# Side-chain replacements in a minibinder against a cichlid CARD protein

The target was a CARD domain-containing protein from Cichlidae.

Target sequence: MACFLLPLLAAPWRCGIRTFVQRVTVENLTQLLEALVIDNVLNELEKERIQEINQSRADKARDFIDTVKKKGEKACRIMISHLRTIDPTVSCQLGLSSGPSAHLGEIK

Starting binder: SSLYSPREQRVVDGVTEKMAKLAMEGDFEEVEKMDSKETAERMVNEVIKENGITGLSQKEINQLIDEGGVLFSVVVIVQMLIRIAQ

A model of the two together, with the target as the first chain:
Amino acid sequence: MACFLLPLLAAPWRCGIRTFVQRVTVENLTQLLEALVIDNVLNELEKERIQEINQSRADKARDFIDTVKKKGEKACRIMISHLRTIDPTVSCQLGLSSGPSAHLGEIK
Amino acid sequence: SSLYSPREQRVVDGVTEKMAKLAMEGDFEEVEKMDSKETAERMVNEVIKENGITGLSQKEINQLIDEGGVLFSVVVIVQMLIRIAQ
């Protein structure tokens, strides 16, 4: 069961969820917003709206992710690709480090 | 510090289980329509009630709701995209 192996469900990871949220809302959000505007996933008006109408960083992150979600699967894949580059630690915690080399680790 | 208190951790544990179940079993079309803040608020309140958790201030509950909303948005999207891509 793929979800059973998620770091989010492991006890040590659940202890680190607050740190994860802080990294996303403080460290990663601005970089992701800029990257997605460059890639034309978001436009400048959407970026400004997300930053202006939300008082807290948590609300900004929530609005950003919900906006990307509504743009569809391709937009989400682009965001995830940037997250892998920007924050490999958060990406690993979300189970996104299953790249091509992960299959080699299963060879006996 | 960034650590959860024991009472906060009990809420977090219950909410992450609800979110994992939704990500594994939910219909993407229905889940994508769910508002992340409203959903996190519902799940936090459900876990508190279901487990008889007491002693959390409203400020602590609101912070858990905010954090839960971020987790819902990110966890649900990522897990469902992984399922679709496979």

All structures here were predicted, and every binding outcome was computed from their interfaces rather than measured.

## Step 1: I77L and I84A

On binder helix 4, I77 lay against target I65, K69 and C76, and I84 against target E73. The I77L/I84A variant was predicted to engage the target more strongly than the starting design did, and became the incumbent.

L77 kept target I65 and C76, A84 still met target E73, and binder V70 and V76 gained contacts. The helix may have seated better, though neither replacement was tested alone.

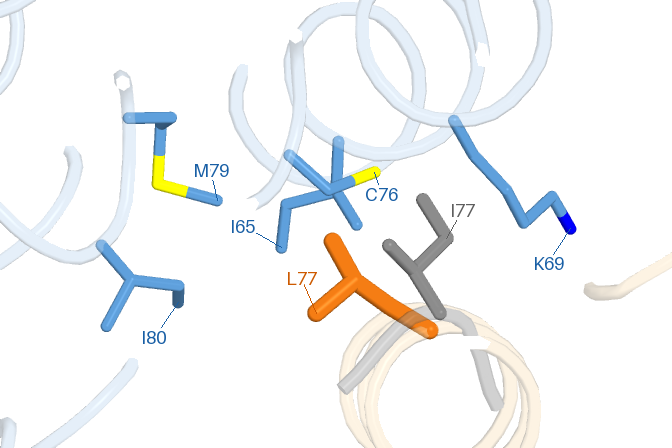
I77L beside target I65, K69, C76, M79 and I80, with the old side chain gray, the new one orange and target residues blue. The close-ups each come from a single predicted structure, whose polar contacts are dashed; a bond that most other predictions lack is treated as absent in the text.

## Step 2: T16L and L71F

T16, on binder helix 1, touched target A10, while L71, on helix 4, touched target W13. Next to the incumbent, the T16L/L71F variant was predicted to bind about equally well, and was not kept.

L16 added target W13, and F71 added target L9 and I17, but binder M24 lost target L6. The extra hydrophobic contact brought no evident benefit.

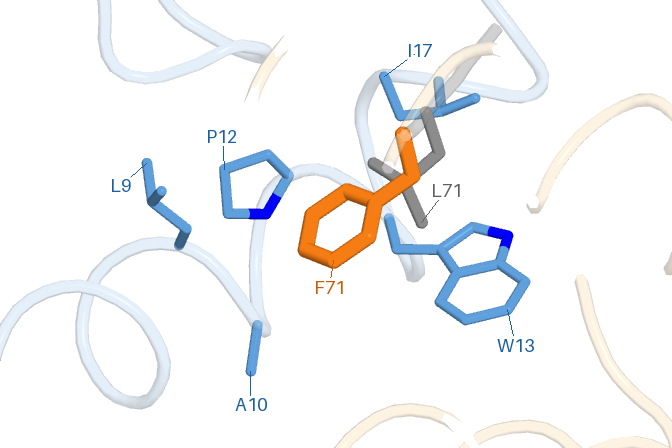
L71F among target L9, A10, P12, W13 and I17.

## Step 3: Y4W and S36R

Binder loop residue Y4 hydrogen-bonded to the backbone of target R18. S36, on helix 3, rested on target R62 and hydrogen-bonded to target D66. Grafting Y4W and S36R onto the incumbent greatly loosened its predicted grip.

The variant could not be placed reliably. An arginine beside target R62 could have been repelled, but the tryptophan may also have mattered.

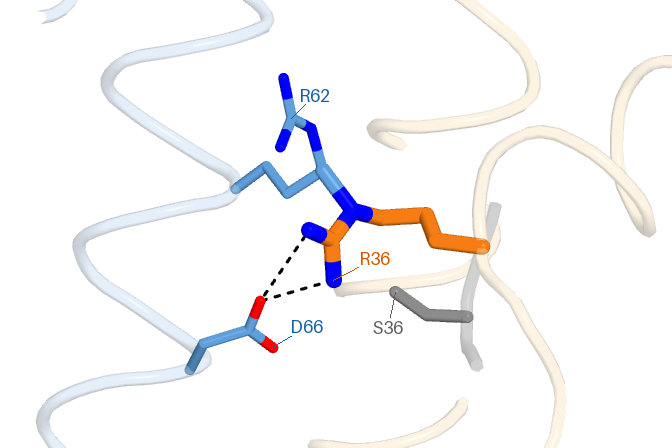
S36R near target R62 and D66.

## Step 4: G69E and L71F

On binder helix 4, G69 grazed target R62 and L71 lay on target W13. The computed affinity of the G69E/L71F variant came out far behind the incumbent's.

No dependable binding geometry emerged. Since L71F had been tolerated in step 2, G69E was the likelier cause, perhaps because glutamate needed room that glycine did not.

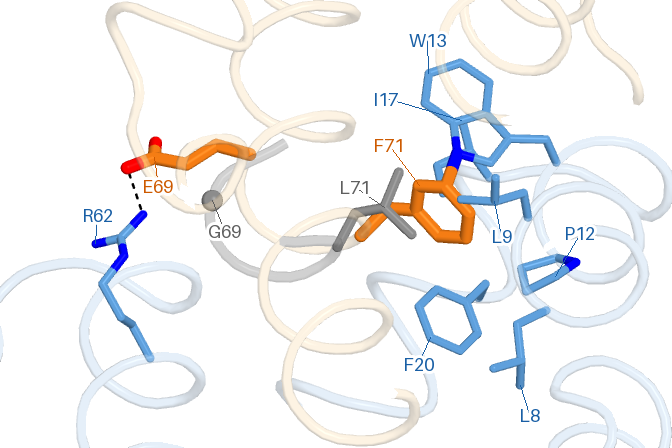
L71F and G69E with target L9, W13, I17, F20 and R62.

## Step 5: V12D and V75Y

V12, on binder helix 1, only brushed target R14, and V75, on helix 4, had no consistent target partner. The V12D/V75Y variant was predicted to engage the target far less strongly than the incumbent did.

Its placement was uncertain, and the old contacts did not explain the loss. The valines may have supported the binder's own fold.

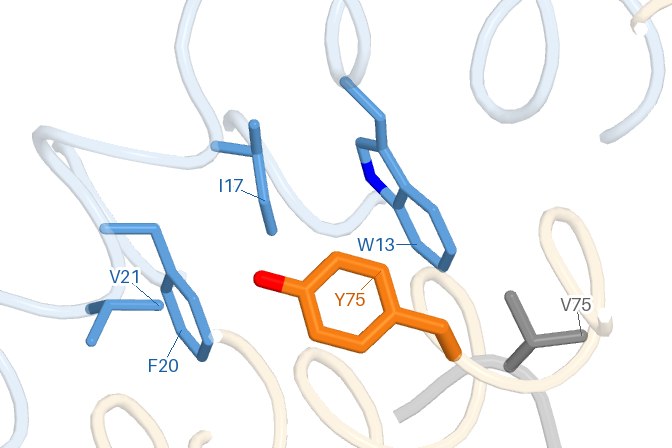
V75Y, overlaid on the incumbent's pose, with target W13, I17, F20 and V21.

## Step 6: L64Q and L71F

Both sites were on binder helix 4, where L64 skimmed target R18 and L71 met target W13. Next to the incumbent, the L64Q/L71F variant was expected to bind far worse.

There were no trustworthy new contacts to inspect. Given step 2, suspicion fell on L64Q, which may have removed hydrophobic support between the binder's helices.

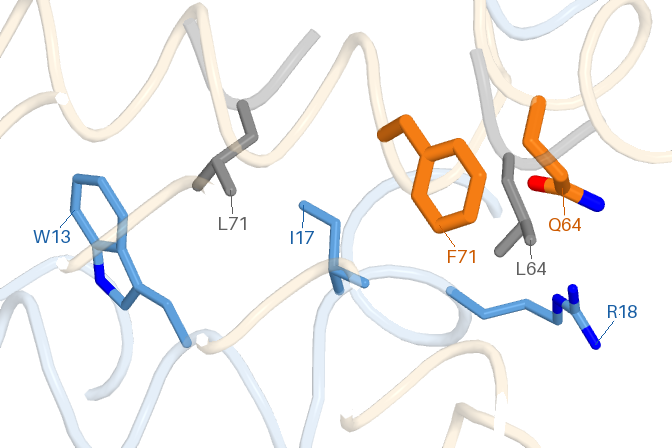
L71F and L64Q, superimposed on the incumbent's pose, with target W13, I17 and R18.

## Step 7: V12K and D66F

Binder V12 made glancing contact with target R14, and binder D66, on helix 4, sat near the similarly charged target D59. Grafting V12K and D66F onto the incumbent sharply weakened its modelled grip.

The complex was poorly defined. Any relief of repulsion was apparently outweighed, possibly by putting a charge at position 12, as in step 5, or by the phenylalanine's bulk.

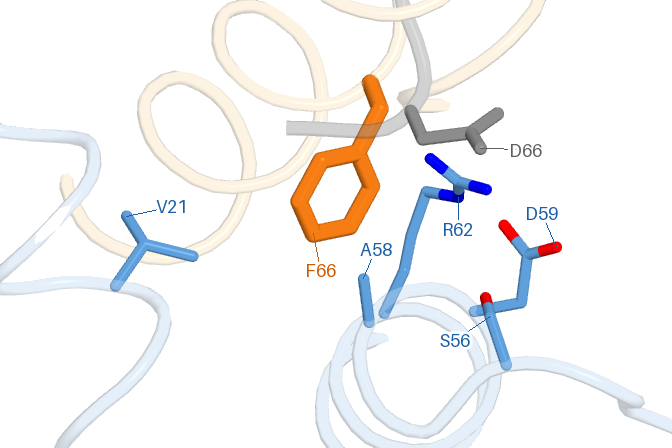
D66F with target V21, S56, A58, D59 and R62.

## Step 8: L77Q, M80L and R83M

Along binder helix 4, L77 touched target I65 and C76, M80 touched target K69 and G72, and R83 had no lasting target contact. Set against the incumbent, the triple variant came out far behind in predicted affinity.

No reliable pose was found. A polar glutamine on a hydrophobic patch was a plausible cause, though it was not isolated.

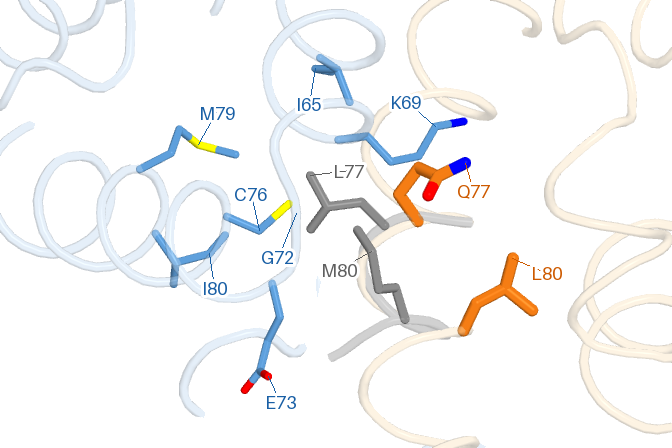
L77Q and M80L, laid onto the incumbent's pose, with target I65, K69, G72 and C76.

## Step 9: K37Y and R83K

K37, on binder helix 3, formed a salt bridge with target D59 and leaned on target R62, while R83 lacked a steady target partner. The K37Y/R83K variant engaged the target far less strongly in the prediction than the incumbent did.

Its binding mode was unresolved. Because R83K conserved charge, the lost salt bridge seemed the better explanation.

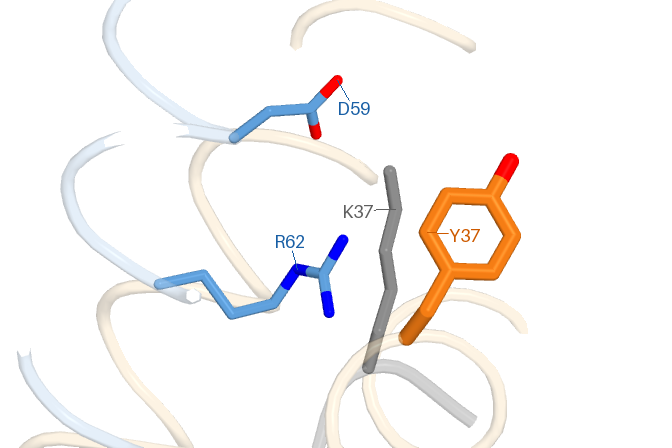
K37Y beside target D59 and R62.

## Step 10: Q9H and S36E

Q9, on binder helix 1, scarcely reached target R14. Binder S36 touched target R62 and hydrogen-bonded to target D66. Next to the incumbent, the Q9H/S36E variant was predicted to bind much worse.

It had no convincing placement. Variants with either charge at position 36 had now fared badly, suggesting a need for a small side chain, although each carried another replacement.

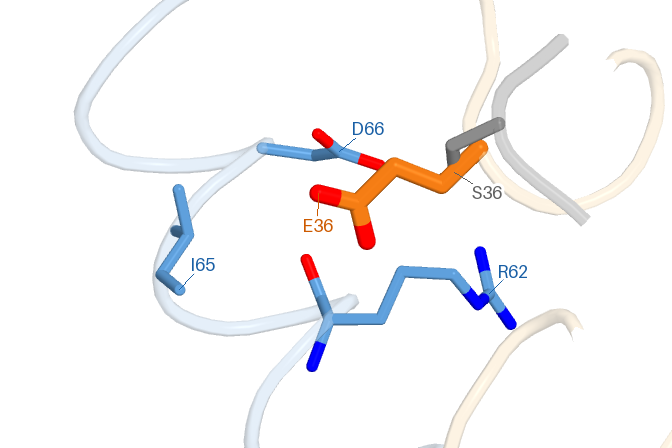
S36E, overlaid on the incumbent's pose, with target R62, I65 and D66.

## Step 11: M24G, S36W and V78D

M24, on binder helix 1, touched target L6, and S36 met target R62 and D66. V78, on helix 4, brushed target L5 and L96. Grafting all three replacements onto the incumbent greatly loosened its computed grip.

The geometry was too uncertain to apportion blame. Glycine could have destabilized its helix, tryptophan could have crowded the serine's site, and aspartate probably suited the nearby leucines poorly.

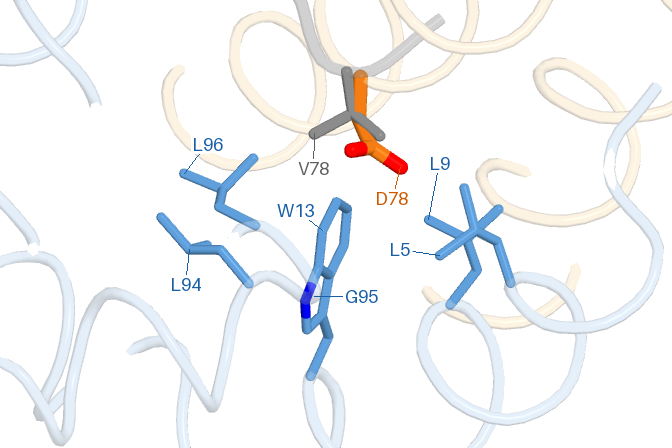
V78D, superimposed on the incumbent's pose, with target L5, L9, W13, L94 and L96.

## Step 12: V74F and L81V

On binder helix 4, V74 lay against target F20 and L94, and L81 against target I80. The predicted affinity of the V74F/L81V variant came out far ahead, making it the new incumbent.

F74 added target V24 and I65, while V81 added target C76, R77, L104 and I107. Binder L77 gained target M79 and I80, although T16, M24 and I82 lost contacts. The ring may have filled a hydrophobic pocket while the smaller valine let the helix settle, but only the pair was tested.

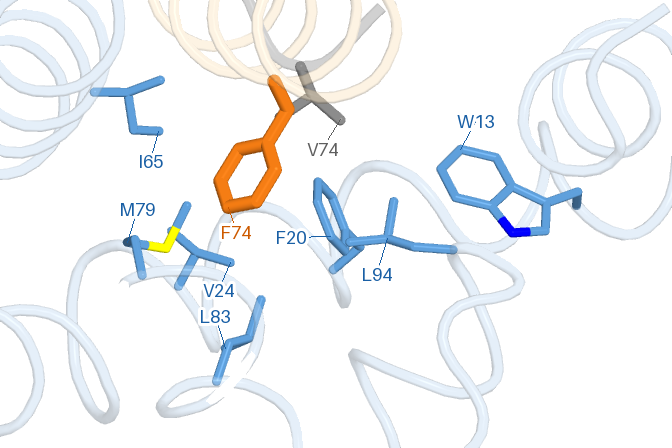
V74F among target F20, V24, I65, M79, L83 and L94.

## Step 13: S2L and L71F

Binder loop residue S2 grazed target R18, T19 and Q22, and binder L71 now touched target L8, W13 and I17. The S2L/L71F variant was predicted to engage the target less strongly than the incumbent did.

L2 rested on target Q22, and F71 on target L9, I17 and F20. Binder D13 lost its salt bridge to target R14, while binder D66 gained one to target R62. That trade may have been unfavorable, but the contacts gave no clear answer.

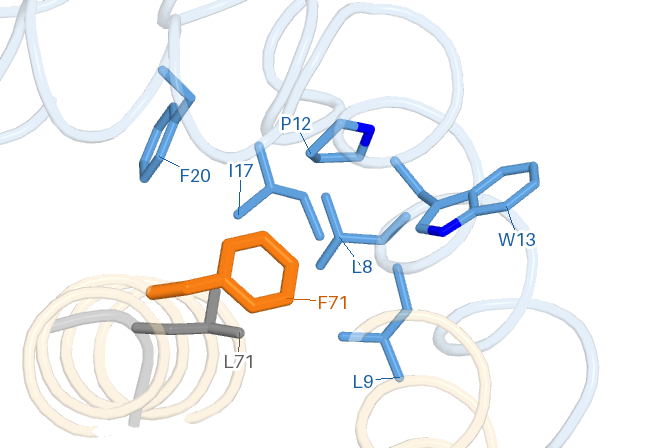
L71F with target L8, L9, W13, I17 and F20.

## Step 14: S2L, A23L and V70I

Binder S2 lightly touched target R18, T19 and Q22, and A23, on helix 1, just reached target L5. V70, on helix 4, sat against target V21, A58 and A61. Grafting these replacements onto the incumbent improved its predicted grip, and all three were carried forward.

L2 met target Q22, L23 settled on target L5, and I70 added target R62. Binder F74 and V75 also gained contacts. Modestly larger aliphatic side chains probably filled spare room, though their separate shares were unknown.

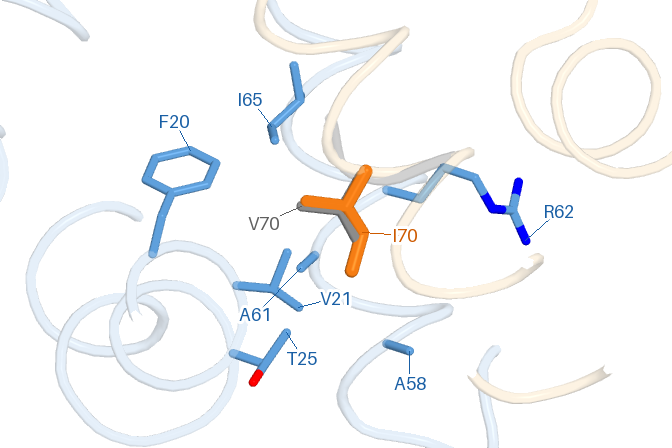
V70I among target V21, T25, A58, A61 and R62.

## Step 15: L23I and M24Y

L23 and M24, on binder helix 1, both contacted target L5. Next to the incumbent, the L23I/M24Y variant was predicted to bind about equally well, so the incumbent stayed.

I23 only brushed target C3, whereas Y24 lay against target C3 and L5. One position's gain may have offset the other's loss.

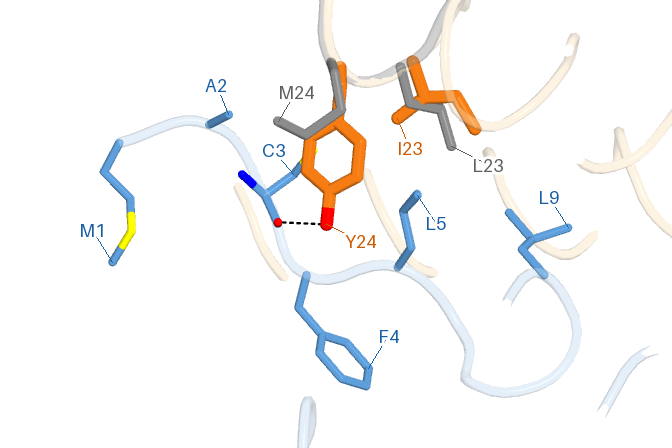
M24Y and L23I with target A2, C3, F4, L5 and L9.

## Step 16: M24E and Q79L

Binder M24 touched target L5, and Q79, on helix 4, skimmed target C3 and F4. The modelled affinity of the M24E/Q79L variant came out behind the incumbent's.

E24 met target A2 and L5, while L79 found no stable partner. Despite gains elsewhere, target R14 lost its hydrogen bond with binder T16 and its salt bridge with binder E17, which may explain the decline.

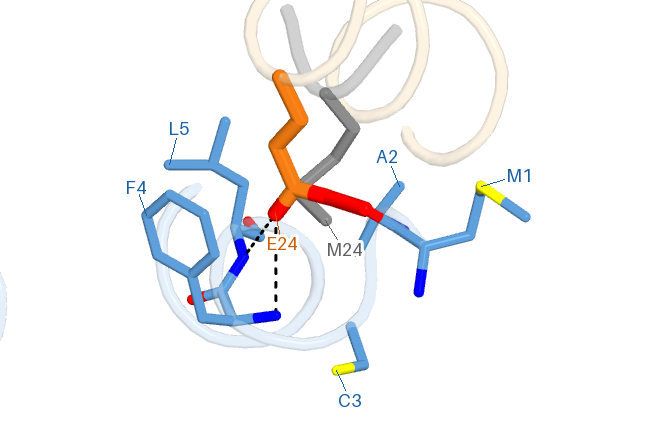
M24E near target M1, A2, C3, F4 and L5.

## What the predictions favored

The step 14 design ranked best overall, with far better predicted binding than the start. It carried S2L, A23L, V70I, V74F, I77L, L81V and I84A.

Final binder: SLLYSPREQRVVDGVTEKMAKLLMEGDFEEVEKMDSKETAERMVNEVIKENGITGLSQKEINQLIDEGGILFSFVVLVQMVIRAAQ

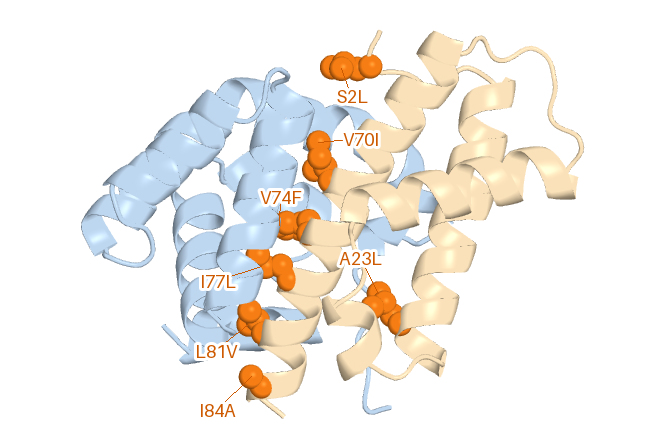
The final complex, with the target pale blue, the binder pale orange and side chains that differ from the start as orange spheres.

The predictions favored a hydrophobic face on binder helix 4: aromatic F74 against target F20, I65, M79 and L94, flanked by aliphatic I70, L71, L77 and V81. Fit seemed to matter more than bulk, since positions 81 and 84 shrank in improved designs and no variant with F71 moved ahead.

Around that face, the favored design had hydrophobic L23 and M24 on target L5, and a small S36 hydrogen-bonding to target D66. Acidic D13 and E17 paired with target R14, acidic E8 and E67 with target R18, and basic K37 with target D59.

Because replacements always came in groups, the warnings remained inferences. The predictions argued against large residues at binder positions 36 and 69, polar or charged ones at 12, 64, 77 and 78, and giving up the salt bridges to target R14 and D59.